# Designing a nanobody against a Stenotrophomonas RelE/ParE toxin

The target is a Stenotrophomonas toxin of the RelE/ParE family, from a type II toxin-antitoxin system. Its site combines an acidic, partly hydrophobic helical surface with neighbouring loops.

Target sequence: MKNTDDSSKRKTKTKTAGNKKTQERTKPSPRTVVIDKKVHKDLEKLPEWARDVFLGDLELISIGERPFSDEEPLFSAGDGVMELKVQGRPAYRCMYHLNSPGKVMVLHATAKTTQGQDKKLVATTKARLKSLK

Starting nanobody: DVQLVESGGGLVQPGGSLRLSCAASESNIHKYLMAWYRQGPGEQRELVAVIFTSGNIQYADSVKGRFTISRDNAKNMVYLLMSNLRPEDTAVYYCNRGDQDPWGQGTQVTVSS

The two are predicted to dock like this:
């Protein structure tokens, strides 16, 4: 959310355009990436390279960009849940949720050990989503 | 807002190299991720390289092993070293903090024999 039209907190003055551009630019406020104790433990179990990839993806998401990793909704875990996907042997997954204002709530991260949708992955993600409410 | 000015583009043959530069108007660029994007003819703008606030770096698959992003905080500069260029790398290249700043004019890179 931008409270920060040109006149808000600024060291240099808001630009005083004599000729207004076609439209004013609005920057979305960055969200906070929230990783609780359980999710920290999940991430620590991943190889460092996979953890670094997901943390970068989450940083991009926090500023409104698309992540580098593929992602899809994970409807079976709940409304608003997204799944980041890193391919490999094993593949890795990181689930997050955007419906909390100002936050990117990270729910779970894990190696994917099954073909198709991993029921344990979904159950864990769903339970953690419920615990946020 | 940070104003970002891209330079260093040009016409180069396939297999050639170029170094793009991005000059930032503010000295605090290390506190933000810094990214290079490109937009080819008739295409949407795509993210090609990022240096994150942690210092970690990530590339789009299409440029891995050929492009190198770097940052010089003392000079307020971000660079993109492009090697082994291909015709499909032809695009206008932009730097930005993940679409948080006004987009500049960019710098044209054309790879053609």
């Amino acid at each position: 959310m931008k409270n920060t039209d040109d006149s808000s907190k600024r060291k240099t003055k808001t630009k005083t355009a004599g000729n207004k551009k076609t439209q004013e630019r609005t920057k979305p406020s960055p969200r906070t990436v929230v990783i609780d104790k359980k999710v920290h433990k999940d991430l620590e179990k991943l190889p460092e390279w996979a953890r670094d990839v997901f943390l970068g993806d989450l940083e991009l998401i926090s500023i409104g960009e698309r992540p580098f990793s593929d992602e899809e909704p994970l409807f079976s875990a709940g409304d608003g849940v997204m799944e980041l996907k890193v391919q490999g042997r094993p593949a890795y997954r990181c689930m997050y949720h955007l419906n909390s204002p100002g936050k990117v709530m990270v729910l779970h991260a894990t190696a994917k050990t099954t073909q198709g949708q991993d029921k344990k992955l979904v159950a864990t993600t769903k339970a953690r989503l419920k615990s946020l409410k | 807002d940070v104003q970002l000015v891209e330079s260093g583009g040009g016409l180069v043959q396939p297999g050639g190299s170029l170094r793009l530069s991005c000059a930032a108007s503010e000295s605090n660029i290390h506190k933000y991720l810094m990214a290079w994007y490109r937009q080819g003819p008739g295409e949407q703008r795509e993210l090609v390289a990022v240096i994150f606030t942690s210092g970690n770096i990530q590339y789009a698959d299409s440029v891995k092993g050929r492009f190198t992003i770097s940052r010089d905080n003392a000079k307020n500069m971000v660079y993109l070293l492009m090697s082994n260029l291909r015709p499909e790398d032809t695009a206008v290249y932009y730097c930005n903090r993940g679409d948080q700043d006004p987009w500049g004019q960019g710098t044209q890179v054309t790879v053609s024999s």

Numbering is sequential along each chain, without an antibody scheme. All structures are computed, and each swap's effect is inferred from the modelled interface rather than measured.

Initially, binder L33, F52 and T53 meet the helical stretch around target E59, while binder L47, V50 and Q58 surround target F68. Binder Y37 hydrogen-bonds to target E65, and binder D1 pairs with target R25. Every swap is in the binder, and each variant is compared with the baseline, the best design so far.

## R97W

What happens when tryptophan replaces arginine in CDR3?

Result: R97W is predicted to be damaging. R97 only grazes target I63, yet with tryptophan the model finds no reliable binding arrangement. The large ring may be hard to accommodate.

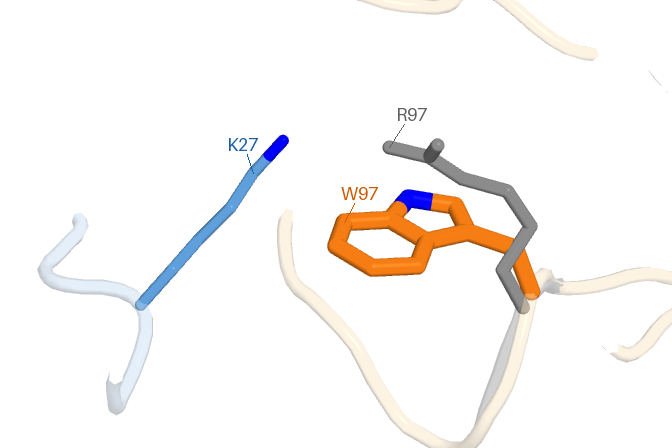
R97W overlaid on the earlier pose near target K27, with the old side chain gray, the new one orange and target residues blue. Dashes in these pictures mark polar contacts in a single prediction; the description keeps to bonds found in a majority of the models.

## H30D + Q58R

How does the design respond to an acid in CDR1 and a base in CDR2?

Result: The pair is predicted to be advantageous and becomes the baseline. The binder moves somewhat, and R58 keeps glutamine's contact with target F68 while adding a salt bridge to target D57. Neither histidine nor aspartate at binder position 30 has a lasting contact. Charge pairing is a plausible explanation, though neither swap is tested alone.

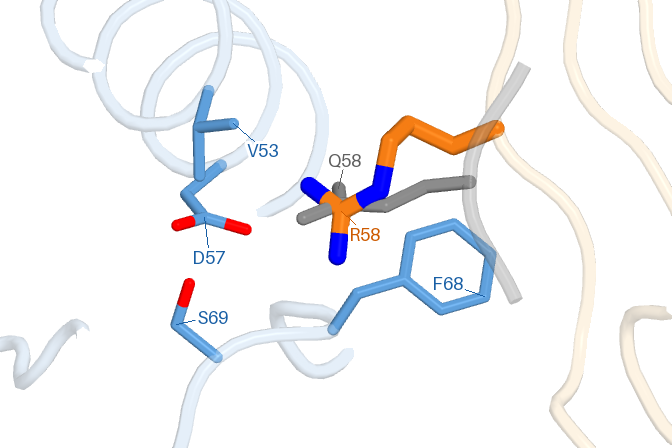
Q58R with target V53, D57, F68 and S69.

## Y32H + N56D

What follows from histidine in CDR1 and aspartate in CDR2?

Result: This variant is predicted to be severely damaging, with no dependable placement on the target. In the baseline, binder Y32 has no persistent contact, while binder N56 rests against target D52 and hydrogen-bonds to it. Aspartate would put two negative charges together, although Y32H may also contribute.

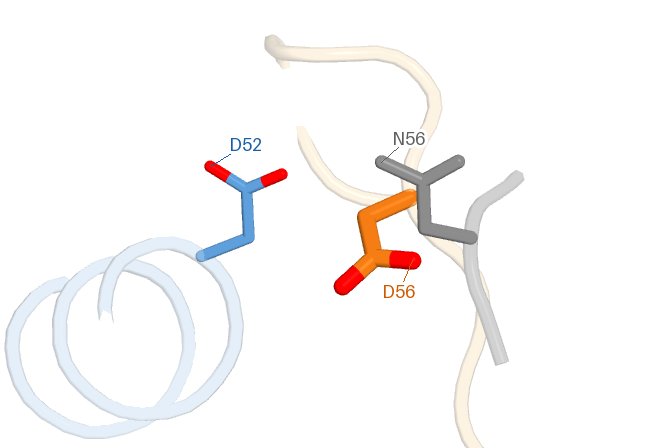
N56D beside target D52.

## F52Q

How does glutamine fare in place of CDR2's phenylalanine?

Result: F52Q is predicted to be highly damaging. The original ring lies across target G56, E59 and L60, and with glutamine no convincing complex emerges. Glycine leaves an open patch on a helix, which a flat, nonpolar ring probably covers better than a flexible amide.

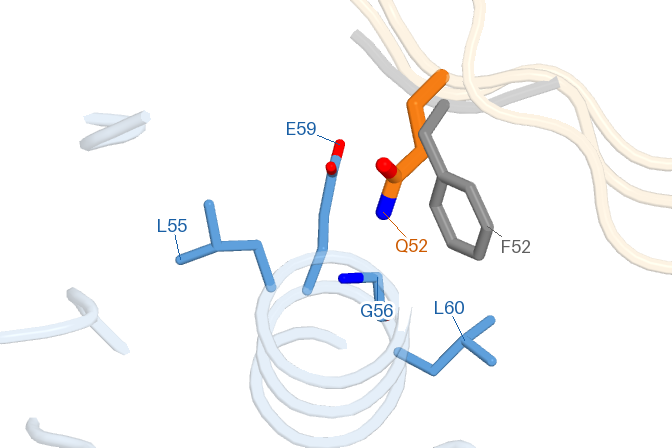
F52Q overlaid on the earlier pose, with target L55, G56, E59 and L60.

## R97T + Q100L

What if CDR3 takes a threonine and a leucine?

Result: Together they are predicted to be damaging. The binder repositions, and T97 loses arginine's faint contact with target I63. Where Q100 rests on target P30, L100 lies against target E65, whose charge leucine cannot complement.

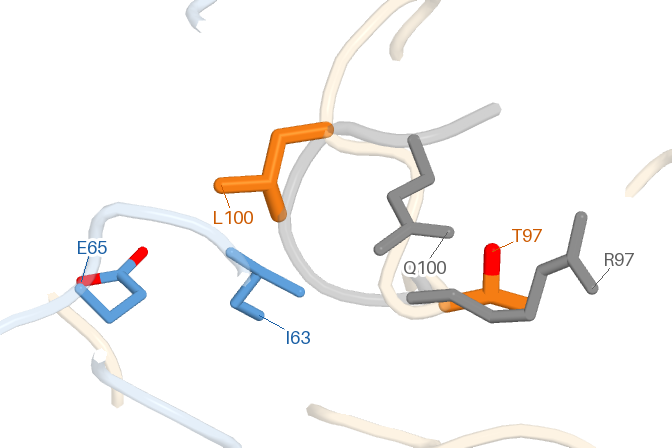
R97T + Q100L near target I63 and E65, with the old binder overlaid on the new pose.

## F52L + D99G

What comes of leucine in CDR2 with glycine in CDR3?

Result: The combination is predicted to be damaging. The nanobody docks differently, with L52 against target F68 instead of phenylalanine's partners G56, E59 and L60. G99 also loses aspartate's marginal contact with target K27. Hydrophobicity alone may not hold CDR2 on the helix, though D99G complicates that reading.

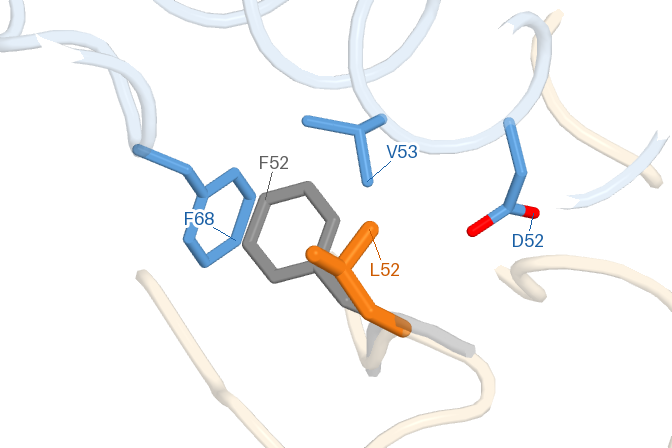
F52L near target D52, V53 and F68, with the old binder overlaid on the new pose.

## G98S

What does adding a small side chain to CDR3 do?

Result: G98S is predicted to be damaging. Glycine brushes target I63 and E65, whereas serine settles against I63 as the binder shifts. Closer contact does not help, perhaps because the loop relies on glycine's backbone freedom.

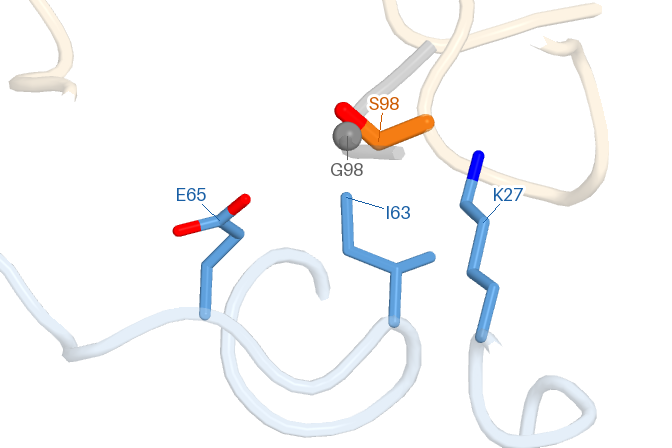
G98S near target K27, I63 and E65, with the old binder overlaid on the new pose.

## F52P

How does proline behave at binder position 52?

Result: F52P is predicted to be severely damaging. The ring's contacts with target G56, E59 and L60 give way to an uncertain docking. Proline has little reach and may also distort the CDR2 backbone.

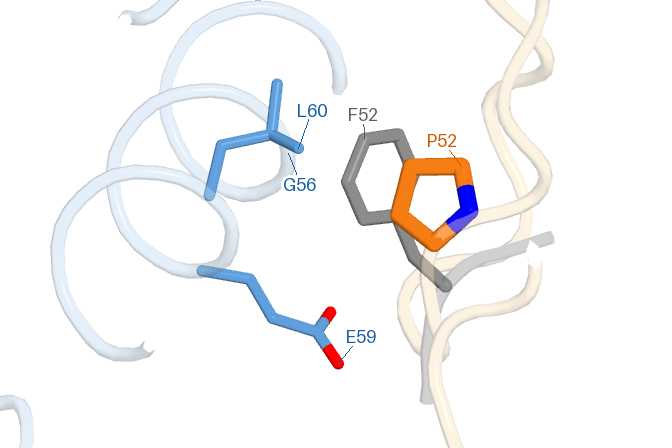
F52P with target G56, E59 and L60.

## T53I

What changes when a CDR2 threonine becomes isoleucine?

Result: T53I is predicted to be damaging. Threonine hydrogen-bonds to target E59 through both backbone and side chain. In a shifted complex, isoleucine keeps the backbone bond and the packing but has no hydroxyl for the second bond, which probably explains the cost.

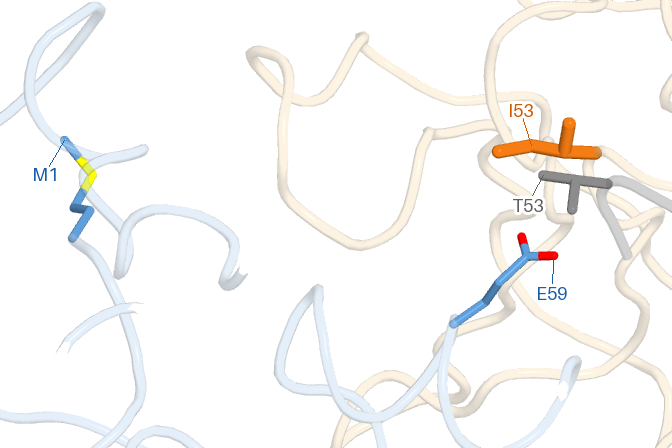
T53I with target M1 and E59.

## K31L + R58Q

What happens with leucine in CDR1 and glutamine restored in CDR2?

Result: This pair is predicted to be damaging. Binder position 31 has no stable contact either way. As the nanobody moves, Q58 stays against target F68 but exchanges arginine's salt bridge with target D57 for a hydrogen bond to the backbone of target V53. That supports a role for the positive charge without isolating it.

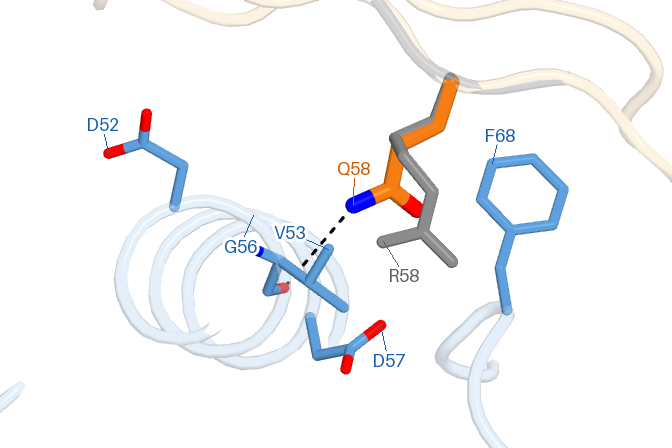
R58Q near target D52, V53, G56, D57 and F68, with the old binder overlaid on the new pose.

## Y32V + T53H

How do valine in CDR1 and histidine in CDR2 perform together?

Result: They are predicted to be damaging. Of threonine's interactions with target E59, H53 retains only the backbone hydrogen bond. V32, unlike tyrosine, skims that glutamate. The binder adjusts, and its L33 gains a backbone bond to target E59 and contact with target L60, apparently too little to compensate.

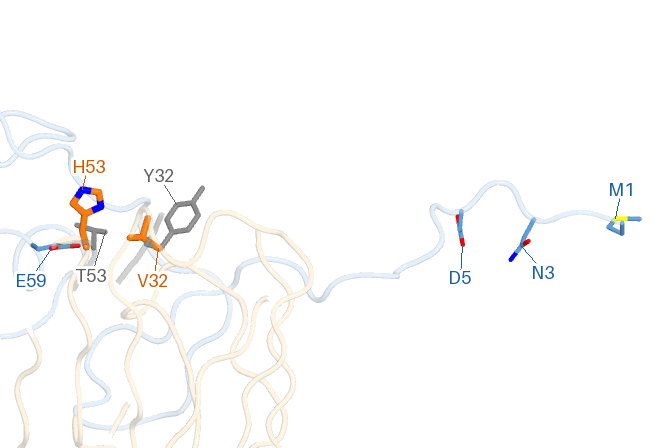
Y32V + T53H with target M1, N3, D5 and E59.

## N56T + Q100R

What is the effect of threonine in CDR2 with arginine in CDR3?

Result: The pair is predicted to be tolerated, roughly matching the baseline, which stays in place. T56 loses asparagine's hydrogen bond and only grazes target D52, while R100 has a lighter contact with target P30 than glutamine does. A shift also brings binder F52 against target F68, possibly offsetting these losses.

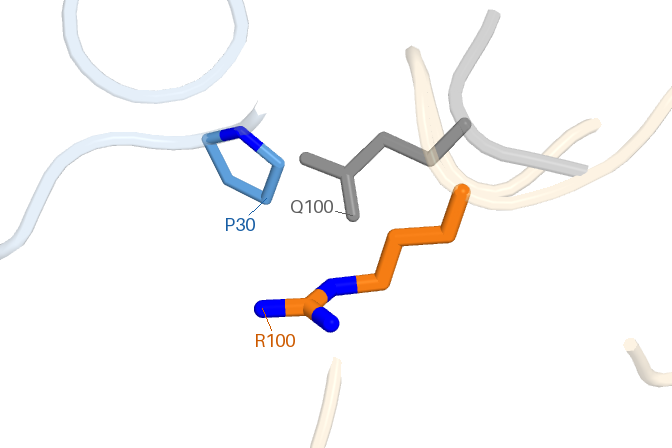
Q100R near target P30, with the old binder overlaid on the new pose.

## L33F

What does phenylalanine do in place of a CDR1 leucine?

Result: L33F is predicted to be highly damaging. Leucine nestles against target E59 and I63, but the variant yields no trustworthy docking. The larger, rigid ring probably crowds the helix.

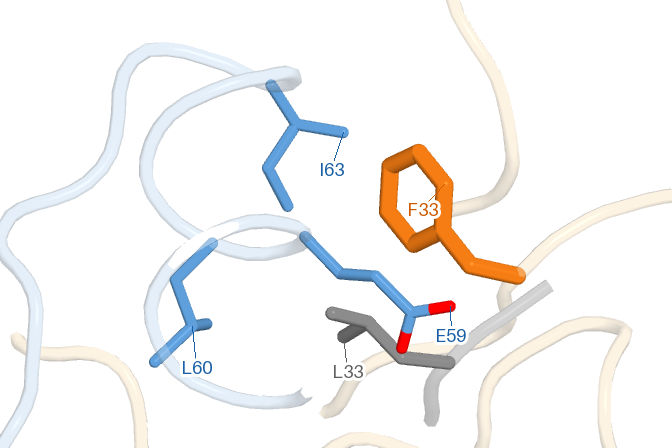
L33F with target E59, L60 and I63.

## Y59H + R97G

What follows from histidine in CDR2 and glycine in CDR3?

Result: These swaps are predicted to be damaging. H59, like tyrosine, just reaches target F68, while G97 brushes target K27 instead of arginine's partner I63. In the adjusted complex, binder L33 meets target L60 and binder N96 hydrogen-bonds to target K27, but binder N56 loses its packing against target D52. These mixed changes leave the cause unclear.

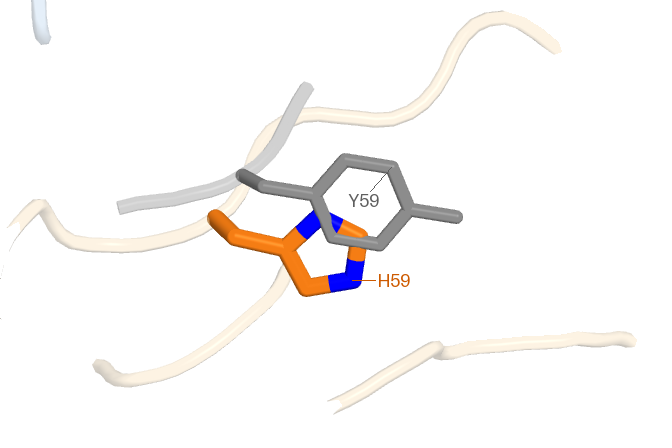
Y59H, with no target residue close enough to draw.

## F52S + Y59F

What if CDR2 takes both a serine and a phenylalanine?

Result: The variant is predicted to be severely damaging, and the model cannot place it reliably. Serine is too small to cover target G56, E59 and L60 as F52 does, while binder Y59 has only a glancing contact with target F68 to lose. F52S is the likelier cause, though it is not isolated.

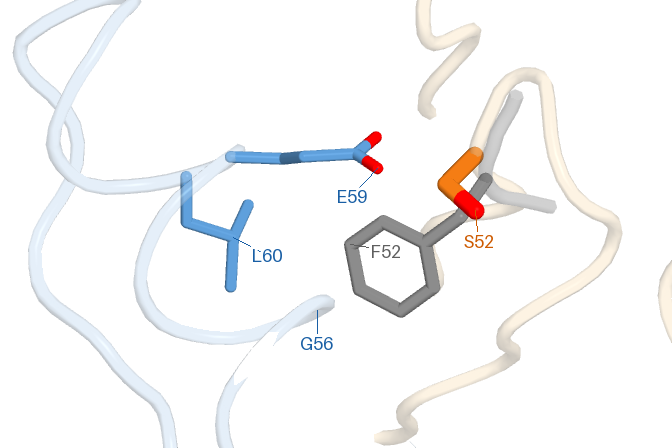
F52S with target G56, E59 and L60.

## F52H

How does histidine compare with phenylalanine at binder position 52?

Result: F52H is predicted to be highly damaging. No well-defined complex replaces the original fit over target G56, E59 and L60. Histidine is flat, but perhaps too small and polar for this patch.

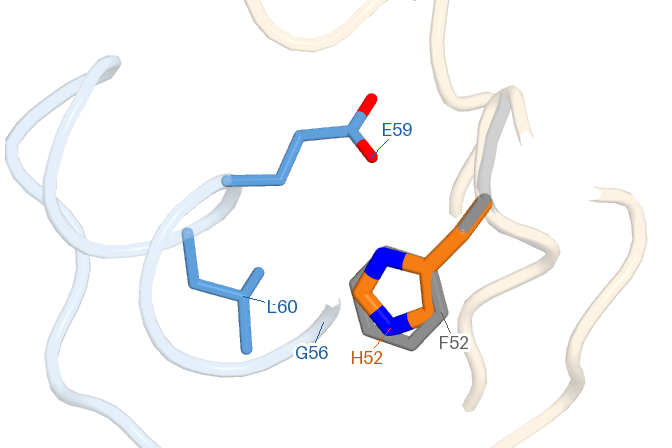
F52H overlaid on the earlier pose, with target G56, E59 and L60.

## P102D

What happens when the proline ending CDR3 becomes aspartate?

Result: P102D is predicted to be advantageous and is carried into the baseline. Neither residue holds a consistent target contact, but the binder shifts and its neighbouring D101 comes to rest against target T26 and K27. Removing proline may free the loop, and the added negative charge may suit this basic stretch.

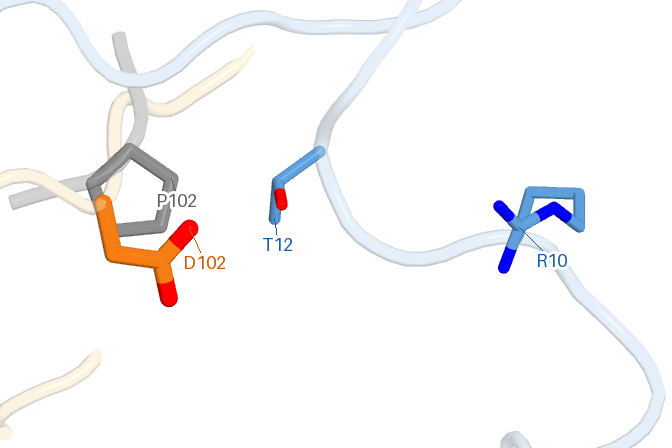
P102D with target R10 and T12.

## F52Y

What does adding a hydroxyl to the CDR2 ring do?

Result: F52Y is predicted to be severely damaging. Phenylalanine fits against target G56, E59 and L60, whereas tyrosine leaves the docking unresolved. There may be neither room nor a bonding partner for its hydroxyl.

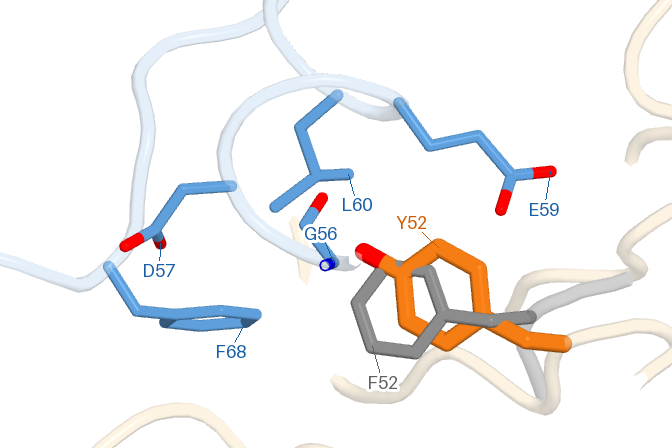
F52Y overlaid on the earlier pose, with target G56, D57, E59, L60 and F68.

## The final design

The best design carries H30D + Q58R + P102D. It is predicted to be far better than the start, with a confidently modelled interface.

Final nanobody: DVQLVESGGGLVQPGGSLRLSCAASESNIDKYLMAWYRQGPGEQRELVAVIFTSGNIRYADSVKGRFTISRDNAKNMVYLLMSNLRPEDTAVYYCNRGDQDDWGQGTQVTVSS

The backbones of binder G98 and Q100 now hydrogen-bond to target K27. Binder R58 still lies against target F68, but its salt bridge to target D57 is no longer evident.

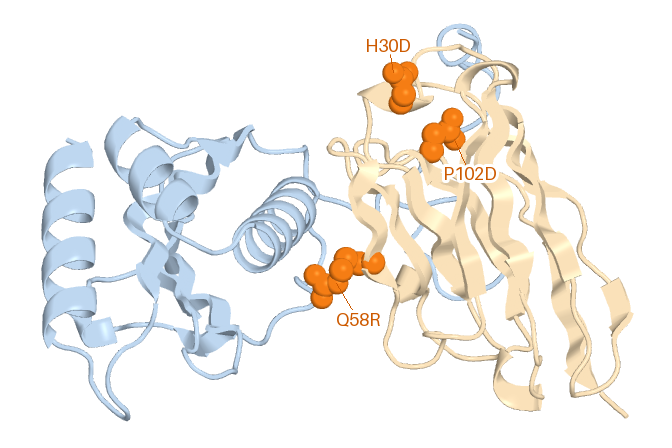
The final complex, with the target pale blue, the binder pale orange and side chains that differ from the start as orange spheres.

## What this target wants from a binder

The predictions favor a closely fitted core on the helix: phenylalanine at binder position 52 over target G56 and L60, leucine at 33 against target I63, and threonine at 53 bonding to target E59. Binder Y37, L47 and V50 support the interface at target E65 and F68, though they are never varied.

Around this core, the predictions favor arginine at binder position 58 and a neutral polar residue at 56, both on evidence from paired swaps. In CDR3 they favor keeping R97 and G98, with aspartate at 102 and the loop lying along target T26 and K27.

They argue against replacing binder F52, even with tyrosine, enlarging binder L33 or removing the hydroxyl of binder T53. An acid facing target D52 is probably also best avoided.